User: The target is CRISPR type III-B/RAMP module-associated protein Cmr5: MKTAHEKLASGRWQKLGLCEQLGNIGSEVNRVLHWKDKNKKNFENAVVRTLELFDLTLKDKRWQGRLREVARAREVFLDAVLGDKEYKTSLKDLERYFFYFAYCARQKSSCSES

The starting design is an 87-residue minibinder: GKTLFDYKEEIFGTAFVISNDLDDLAYILADYFNTKGGKKSEELKEDIVNELEYITSNTKKLITFISEYFEKKGDLEMSERIKSFLN

In silico complex, binder last:
């Protein structure tokens, strides 16, 4: 039932690179989008799962120096879910942002800076 | 309009989502197989249905994105072959 919790208990999250972690967050955003107007329980569970993964990425010391962008993405996600409209970015836009990292995780050095 | 790169991102992102969905389904099924009935068993049955609906929805999106990628590339034969899985 708590499948995300089992992965975390096994230590698998800390073995993932940043692109992989961000891709997994994107998967949960996709689930939030799917259930948003269809099933309140599934929507709320997906929101909680998304926030749990954000918090794990933000706690990962390997990413110190890159956490500002991730923290901003978390704020944008909460704004989109709560409907406060402080940011112009929609959940769909945020999903595309994370899909870039899923793509990068499957490419060798295509995510390299240059 | 979507570029070829935009389609690649949608395709990889959606495939990645489906992979995670299948993992979630496997855990839900394992939990169900180990539950002897009662309210928890009924809740797990509902979780199975919801996860399959979600997987089906994402699979259809993936097929659509792949078909559109080949259409954009000009390979109409591949586009129609892939789209036919939606029938």
């Amino acid at each position: 039932m708590k499948t995300a919790h089992e992965k975390l208990a096994s230590g698998r999250w800390q073995k993932l690179g940043l692109c992989e972690q961000l891709g997994n967050i994107g998967s949960e955003v996709n689930r939030v989008l799917h259930w948003k107007d269809k099933n309140k329980k599934n929507f709320e569970n997906a929101v909680v799962r998304t926030l749990e993964l954000f918090d794990l990425t933000l706690k990962d010391k390997r990413w110190q120096g890159r956490l500002r962008e991730v923290a901003r993405a978390r704020e944008v996600f909460l704004d989109a879910v709560l409907g406060d409209k402080e940011y112009k970015t929609s959940l769909k836009d945020l999903e595309r942002y994370f899909f870039y990292f899923a793509y990068c995780a499957r490419q060798k050095s295509s995510c390299s800076e240059s | 309009g979507k570029t070829l790169f935009d389609y690649k991102e949608e395709i990889f992102g959606t495939a990645f989502v489906i992979s995670n969905d299948l993992d979630d389904l496997a855990y839900i099924l394992a939990d169900y197989f180990n539950t002897k009935g009662g309210k928890k068993s009924e809740e797990l049955k509902e979780d199975i249905v919801n996860e399959l609906e979600y997987i089906t929805s994402n699979t259809k999106k993936l097929i659509t994105f792949i078909s559109e990628y080949f259409e954009k590339k000009g390979d109409l034969e591949m586009s129609e072959r892939i789209k036919s899985f939606l029938n």

Where does it sit?

Model: The binder's first helix runs from an aromatic patch on the target (Phe99, Tyr100, Tyr103) across polar Asn24 and Ser27 to positively charged Arg31 and Arg49. Its second helix meets target Arg31, His34 and Trp35. All structures and outcomes here are computed predictions, not measurements.

User: What do the binder changes Val17Thr, Tyr54Phe and Glu77Gly do?

Model: The prediction is about level, so the start remains the current lead. Thr17 gains a hydrogen bond to target Ser27 but gives up valine's contact with Phe99. Phe54 keeps the ring against target Arg31 and His34 while losing tyrosine's hydrogen bonds. Binder position 77 makes no lasting contact either way.

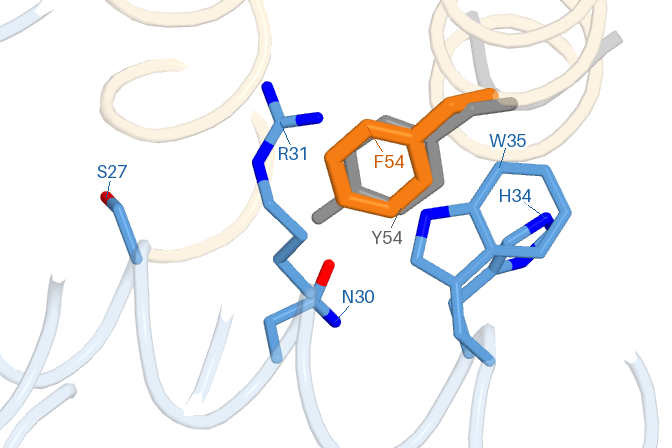
Tyr54Phe near target Asn30, Arg31 and His34, with the old side chain gray, the new one orange and target residues blue. The close-ups each come from a single predicted structure, whose polar contacts are dashed; the text follows the consensus of the predictions, so the two can differ.

User: And Phe12Trp, Val17Asn and Tyr54Gln?

Model: A large predicted loss, with no reliable placement of the binder. Val17 normally rests on target Phe99, and Tyr54 on Arg31 and His34. Polar replacements may weaken that packing, though the bulkier Trp12 could also contribute.

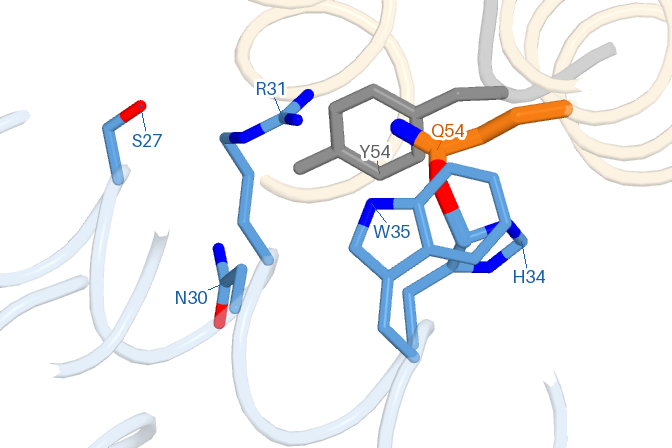
Tyr54Gln beside target Asn30, Arg31 and His34.

User: What about Phe12Trp with Gly13Ile and Asn50Trp?

Model: This step brings a large predicted loss and an uncertain pose. Binder Gly13 lies close to target Phe99 and Ala102, where isoleucine may not fit, but all three changes add bulk.

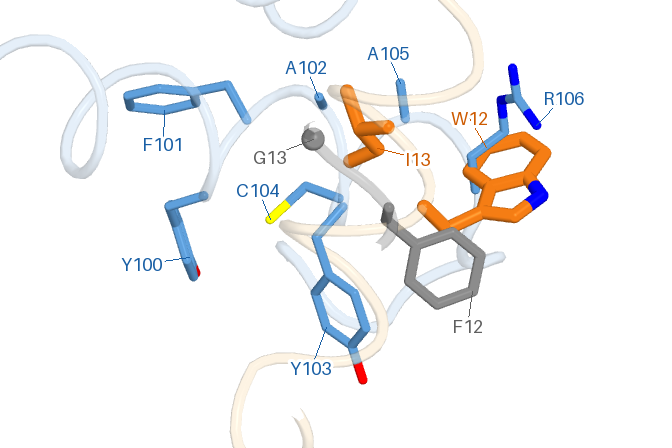
Phe12Trp and Gly13Ile, overlaid on the earlier pose, near target Ala102, Tyr103 and Arg106.

User: How do Lys8Arg, Glu43Leu and Asp47Ala fare?

Model: They give a large predicted loss, leaving no dependable pose. Beforehand, binder Lys8 and Asp47 only graze target Tyr103 and Met1, and Glu43 has no stable partner, so the contacts do not explain it.

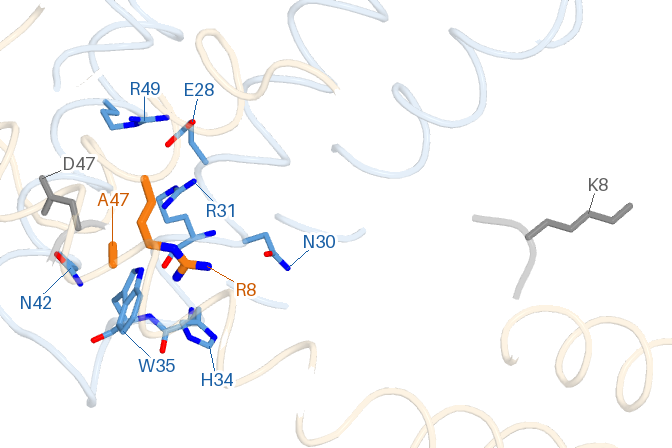
Lys8Arg and Asp47Ala on the earlier pose, with target Arg31, Trp35 and Asn42.

User: What does Phe16Met do?

Model: It yields a large predicted gain and becomes the current lead. Like phenylalanine, methionine lies against target Gly23, Asn24 and Ala102, but its flexible chain may fit there better than a rigid ring. Elsewhere, binder Lys8 settles on target Tyr103, binder Asp24 hydrogen-bonds to the backbone of target Ala4, and binder Tyr27 trades target Glu6 for Ala4.

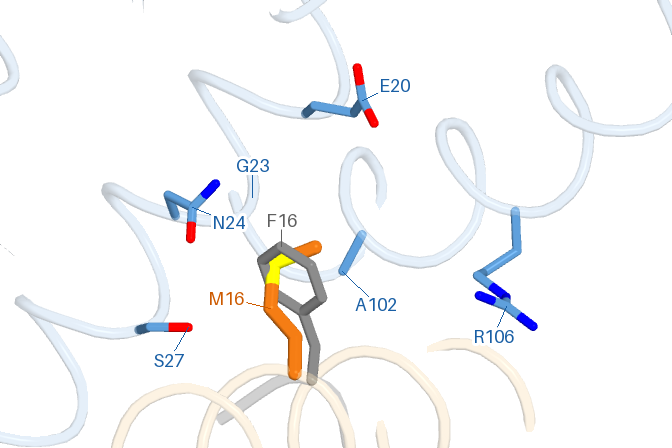
Phe16Met against target Gly23, Asn24 and Ala102.

User: With Met16 carried forward, what about Glu9Ile, Glu10Leu and Tyr27Asp?

Model: The result is a large predicted loss. In the current lead, Glu9 touches target Tyr100, Glu10 sits near the like-charged target Glu95, and Tyr27 covers target Lys2, Thr3 and Ala4. The variant cannot be placed reliably, so the cause stays open.

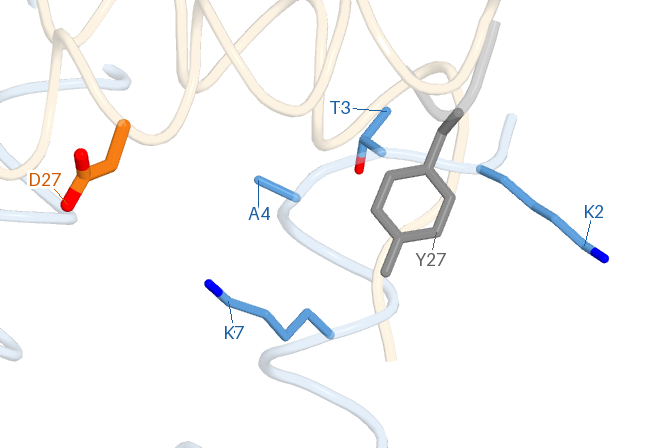
Tyr27Asp, superimposed on the earlier pose, near target Lys2, Thr3 and Ala4.

User: And Glu9Phe, Asp47Val and Tyr54Arg?

Model: Again the predicted loss is large and the pose unresolved. Arginine removes the ring lying on target Arg31 and His34 and could repel Arg31, although this step does not isolate it.

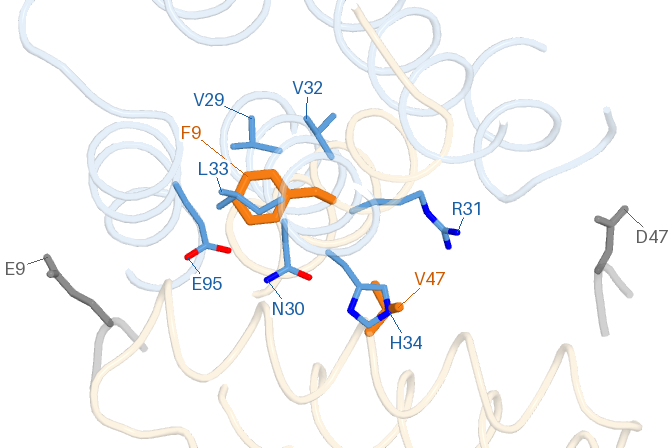
Glu9Phe and Asp47Val on the earlier pose, with target Arg31, His34 and Glu95.

User: What happens with Lys8Phe?

Model: That change alone causes a large predicted loss. Lysine lies against target Tyr103, whereas phenylalanine leaves no trustworthy pose. The position may need lysine's flexibility or charge.

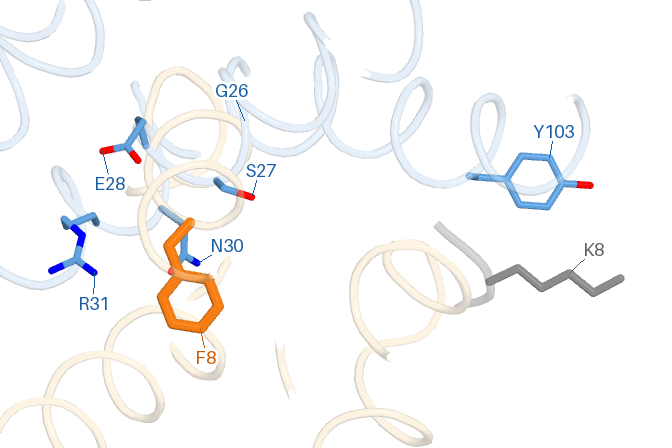
Lys8Phe laid onto the earlier pose, with target Ser27, Arg31 and Tyr103.

User: How about Asn50Met?

Model: It comes out as a predicted loss. Both side chains touch target Trp35, and binder Glu53 and Tyr54 now reach that ring too. However, binder Met16 loses target Asn24, and binder Asp24 loses its bond to target Ala4, suggesting a shift at the first helix's expense.

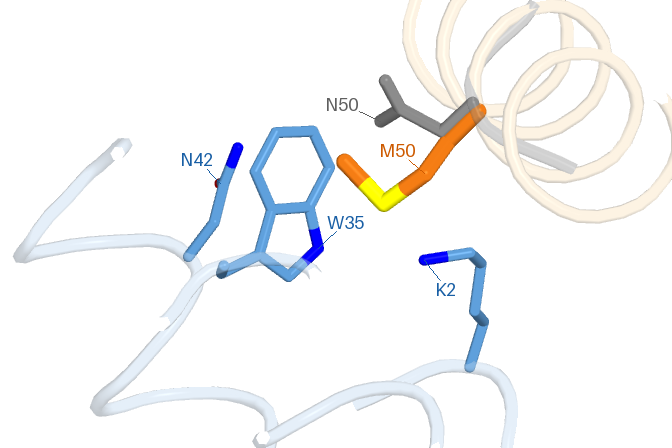
Asn50Met near target Trp35 and Asn42, with the old binder laid onto the new pose.

User: What follows from Asn20Lys, Asn50Ser and Tyr54Asp?

Model: A large predicted loss, without a settled pose. The step replaces binder Asn20, which hydrogen-bonds to target Asn24 and Ser27, and removes the ring at 54. Either could matter, as could the shorter side chain facing target Trp35.

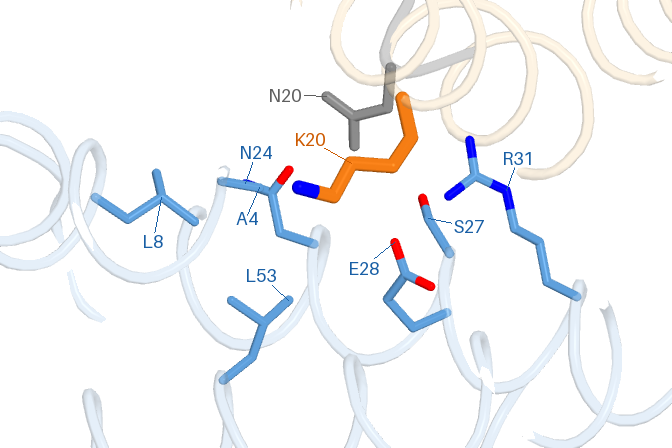
Asn20Lys among target Asn24, Ser27 and Glu28.

User: What does Glu53Asp do?

Model: It produces a predicted loss. Glutamate hydrogen-bonds to target His34, while aspartate only brushes it. The charge is the same, so shorter reach is the likely cause, despite a new hydrogen bond from binder Tyr27 to target Lys7.

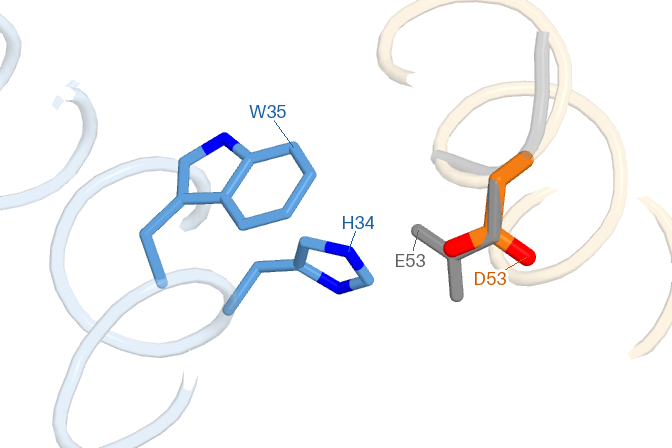
Glu53Asp beside target His34 and Trp35.

User: And Asp23Glu?

Model: This too is a predicted loss. Aspartate rests on target Ala4, while the longer glutamate forms a salt bridge with target Arg12 instead. The new charge pair may be worth less than the close packing it replaces.

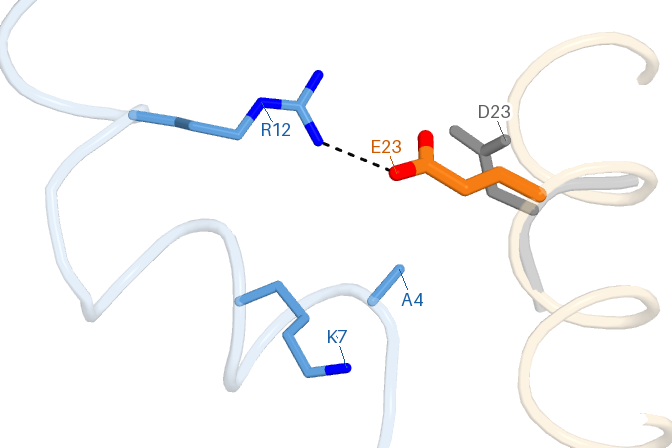
Asp23Glu near target Ala4, Lys7 and Arg12.

User: How do Thr14Leu, Asn20Val and Asn50Ser compare with the current lead?

Model: They show a large predicted loss. Val20 still touches target Ser27 but cannot make asparagine's hydrogen bonds to Ser27 and Asn24, a plausible cause. Leu14 only skims target Asn30 and Phe99, and Ser50 adds a hydrogen bond to target Asn42. Binder Asp24 and Tyr27 also lose their contacts with target Ala4.

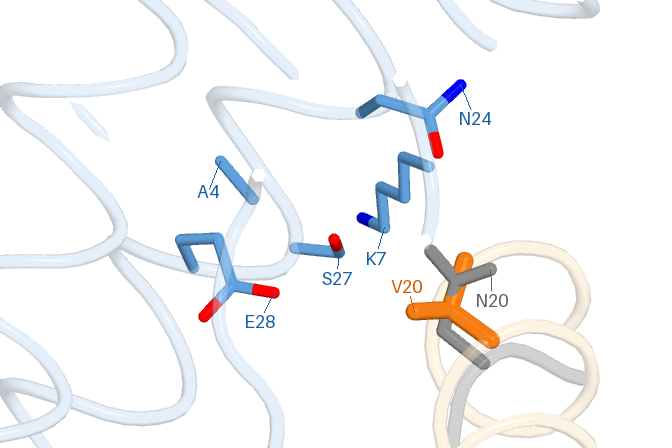
Asn20Val facing target Asn24 and Ser27.

User: What about Phe5Asn?

Model: The prediction hardly moves, and the change is not kept. Phenylalanine lies on target Tyr100 and Tyr103, while asparagine just reaches Tyr103. Binder Glu9 now meets that ring, which may compensate.

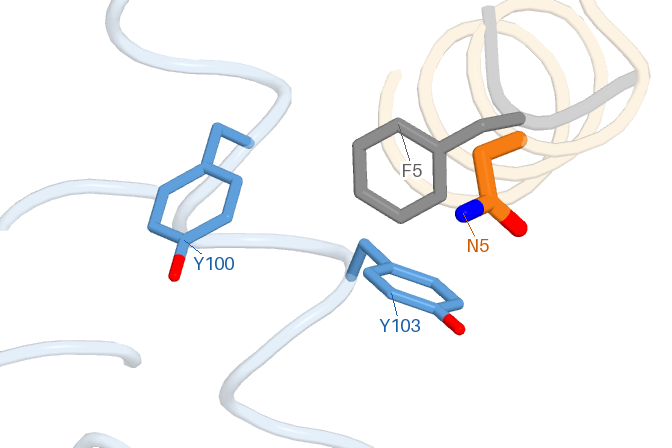
Phe5Asn beside target Tyr100 and Tyr103.

User: And Phe12Gln?

Model: It is roughly a predicted tie, so the current lead stands. Glutamine keeps phenylalanine's contacts with target Tyr103 and Arg106, suggesting that an aromatic ring is optional here.

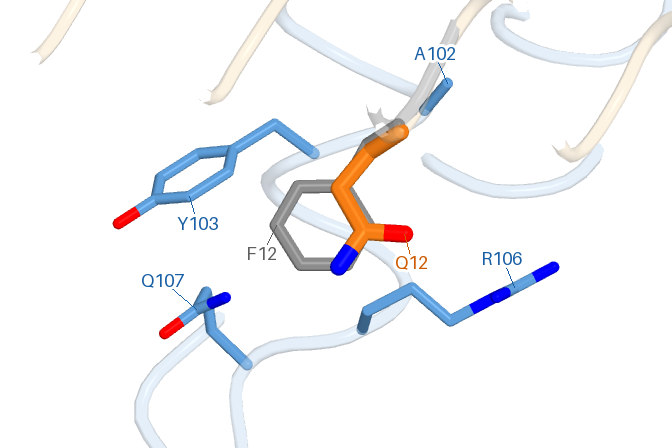
Phe12Gln against target Tyr103 and Arg106.

User: What do Glu9Ile, Asp21Ala and Tyr27Asp do?

Model: Together they make a large predicted gain, and the variant becomes the current lead. Where Glu9 meets only target Tyr100, Ile9 nestles against Arg96, Phe99, Tyr100 and Tyr103, a largely aromatic surface that should suit a hydrophobic side chain. Ala21 gives up a salt bridge to target Arg31, and Asp27 keeps only target Lys2. Binder Asp24 gains a salt bridge to target Lys7, though it loses its bond to Ala4 and nears the like-charged Glu28.

The added packing may drive the gain, but no change is isolated. Ile9 and Asp27 also appear in the large loss with Glu10Leu, so their company matters: keeping Glu10, introducing Ala21, or both.

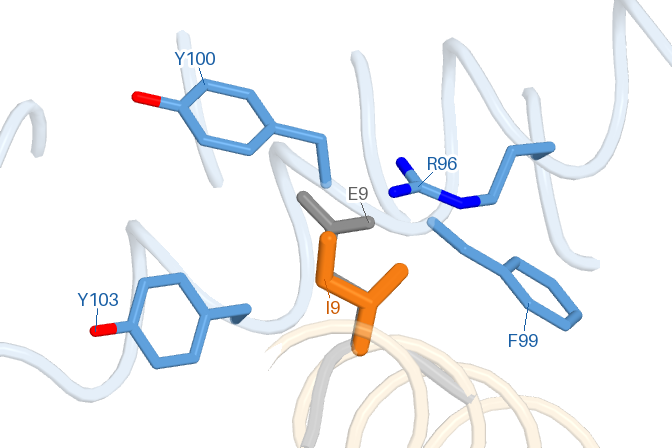
Glu9Ile among target Arg96, Phe99, Tyr100 and Tyr103.

User: Which design is best overall?

Model: The one carrying Glu9Ile, Phe16Met, Asp21Ala and Tyr27Asp, a large predicted gain over the start: GKTLFDYKIEIFGTAMVISNALDDLADILADYFNTKGGKKSEELKEDIVNELEYITSNTKKLITFISEYFEKKGDLEMSERIKSFLN

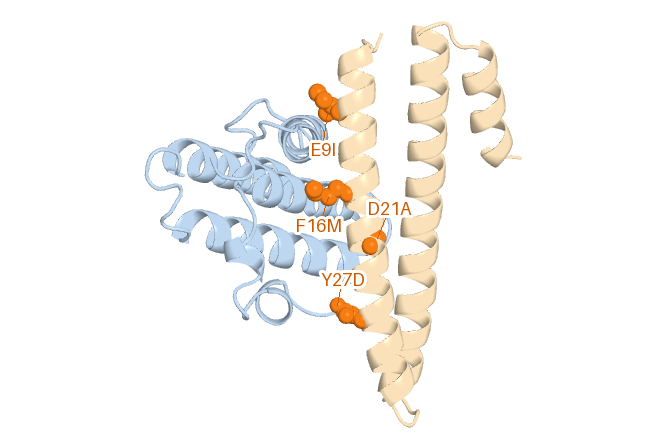
The final complex, with the target pale blue, the binder pale orange and side chains that differ from the start as orange spheres.

User: What does this target want from a binder?

Model: On the binder's first helix, the predictions favor flexible methionine at 16, the clearest single gain, and lysine at 8 against target Tyr103. With support only from combined changes, they favor isoleucine at 9 on the aromatic patch and asparagine at 20 for hydrogen bonds to target Asn24 and Ser27. On the second helix, they favor asparagine over methionine at 50, glutamate at 53 to reach target His34, and probably an aromatic ring at 54.

The best design also pairs acids with the target's basic residues: Asp6 with Arg96, Asp24 with Lys7, Arg31 and Arg49, Asp47 with Lys41, and Glu51 with Arg31. The binder's rings at 5 and 12 each appear replaceable.

The predictions argue against phenylalanine at binder position 8, lengthening Asp23 or shortening Glu53. Less certainly, they disfavor extra bulk at 12 and 13, leucine at 10, and replacing Asn20 or the ring at 54.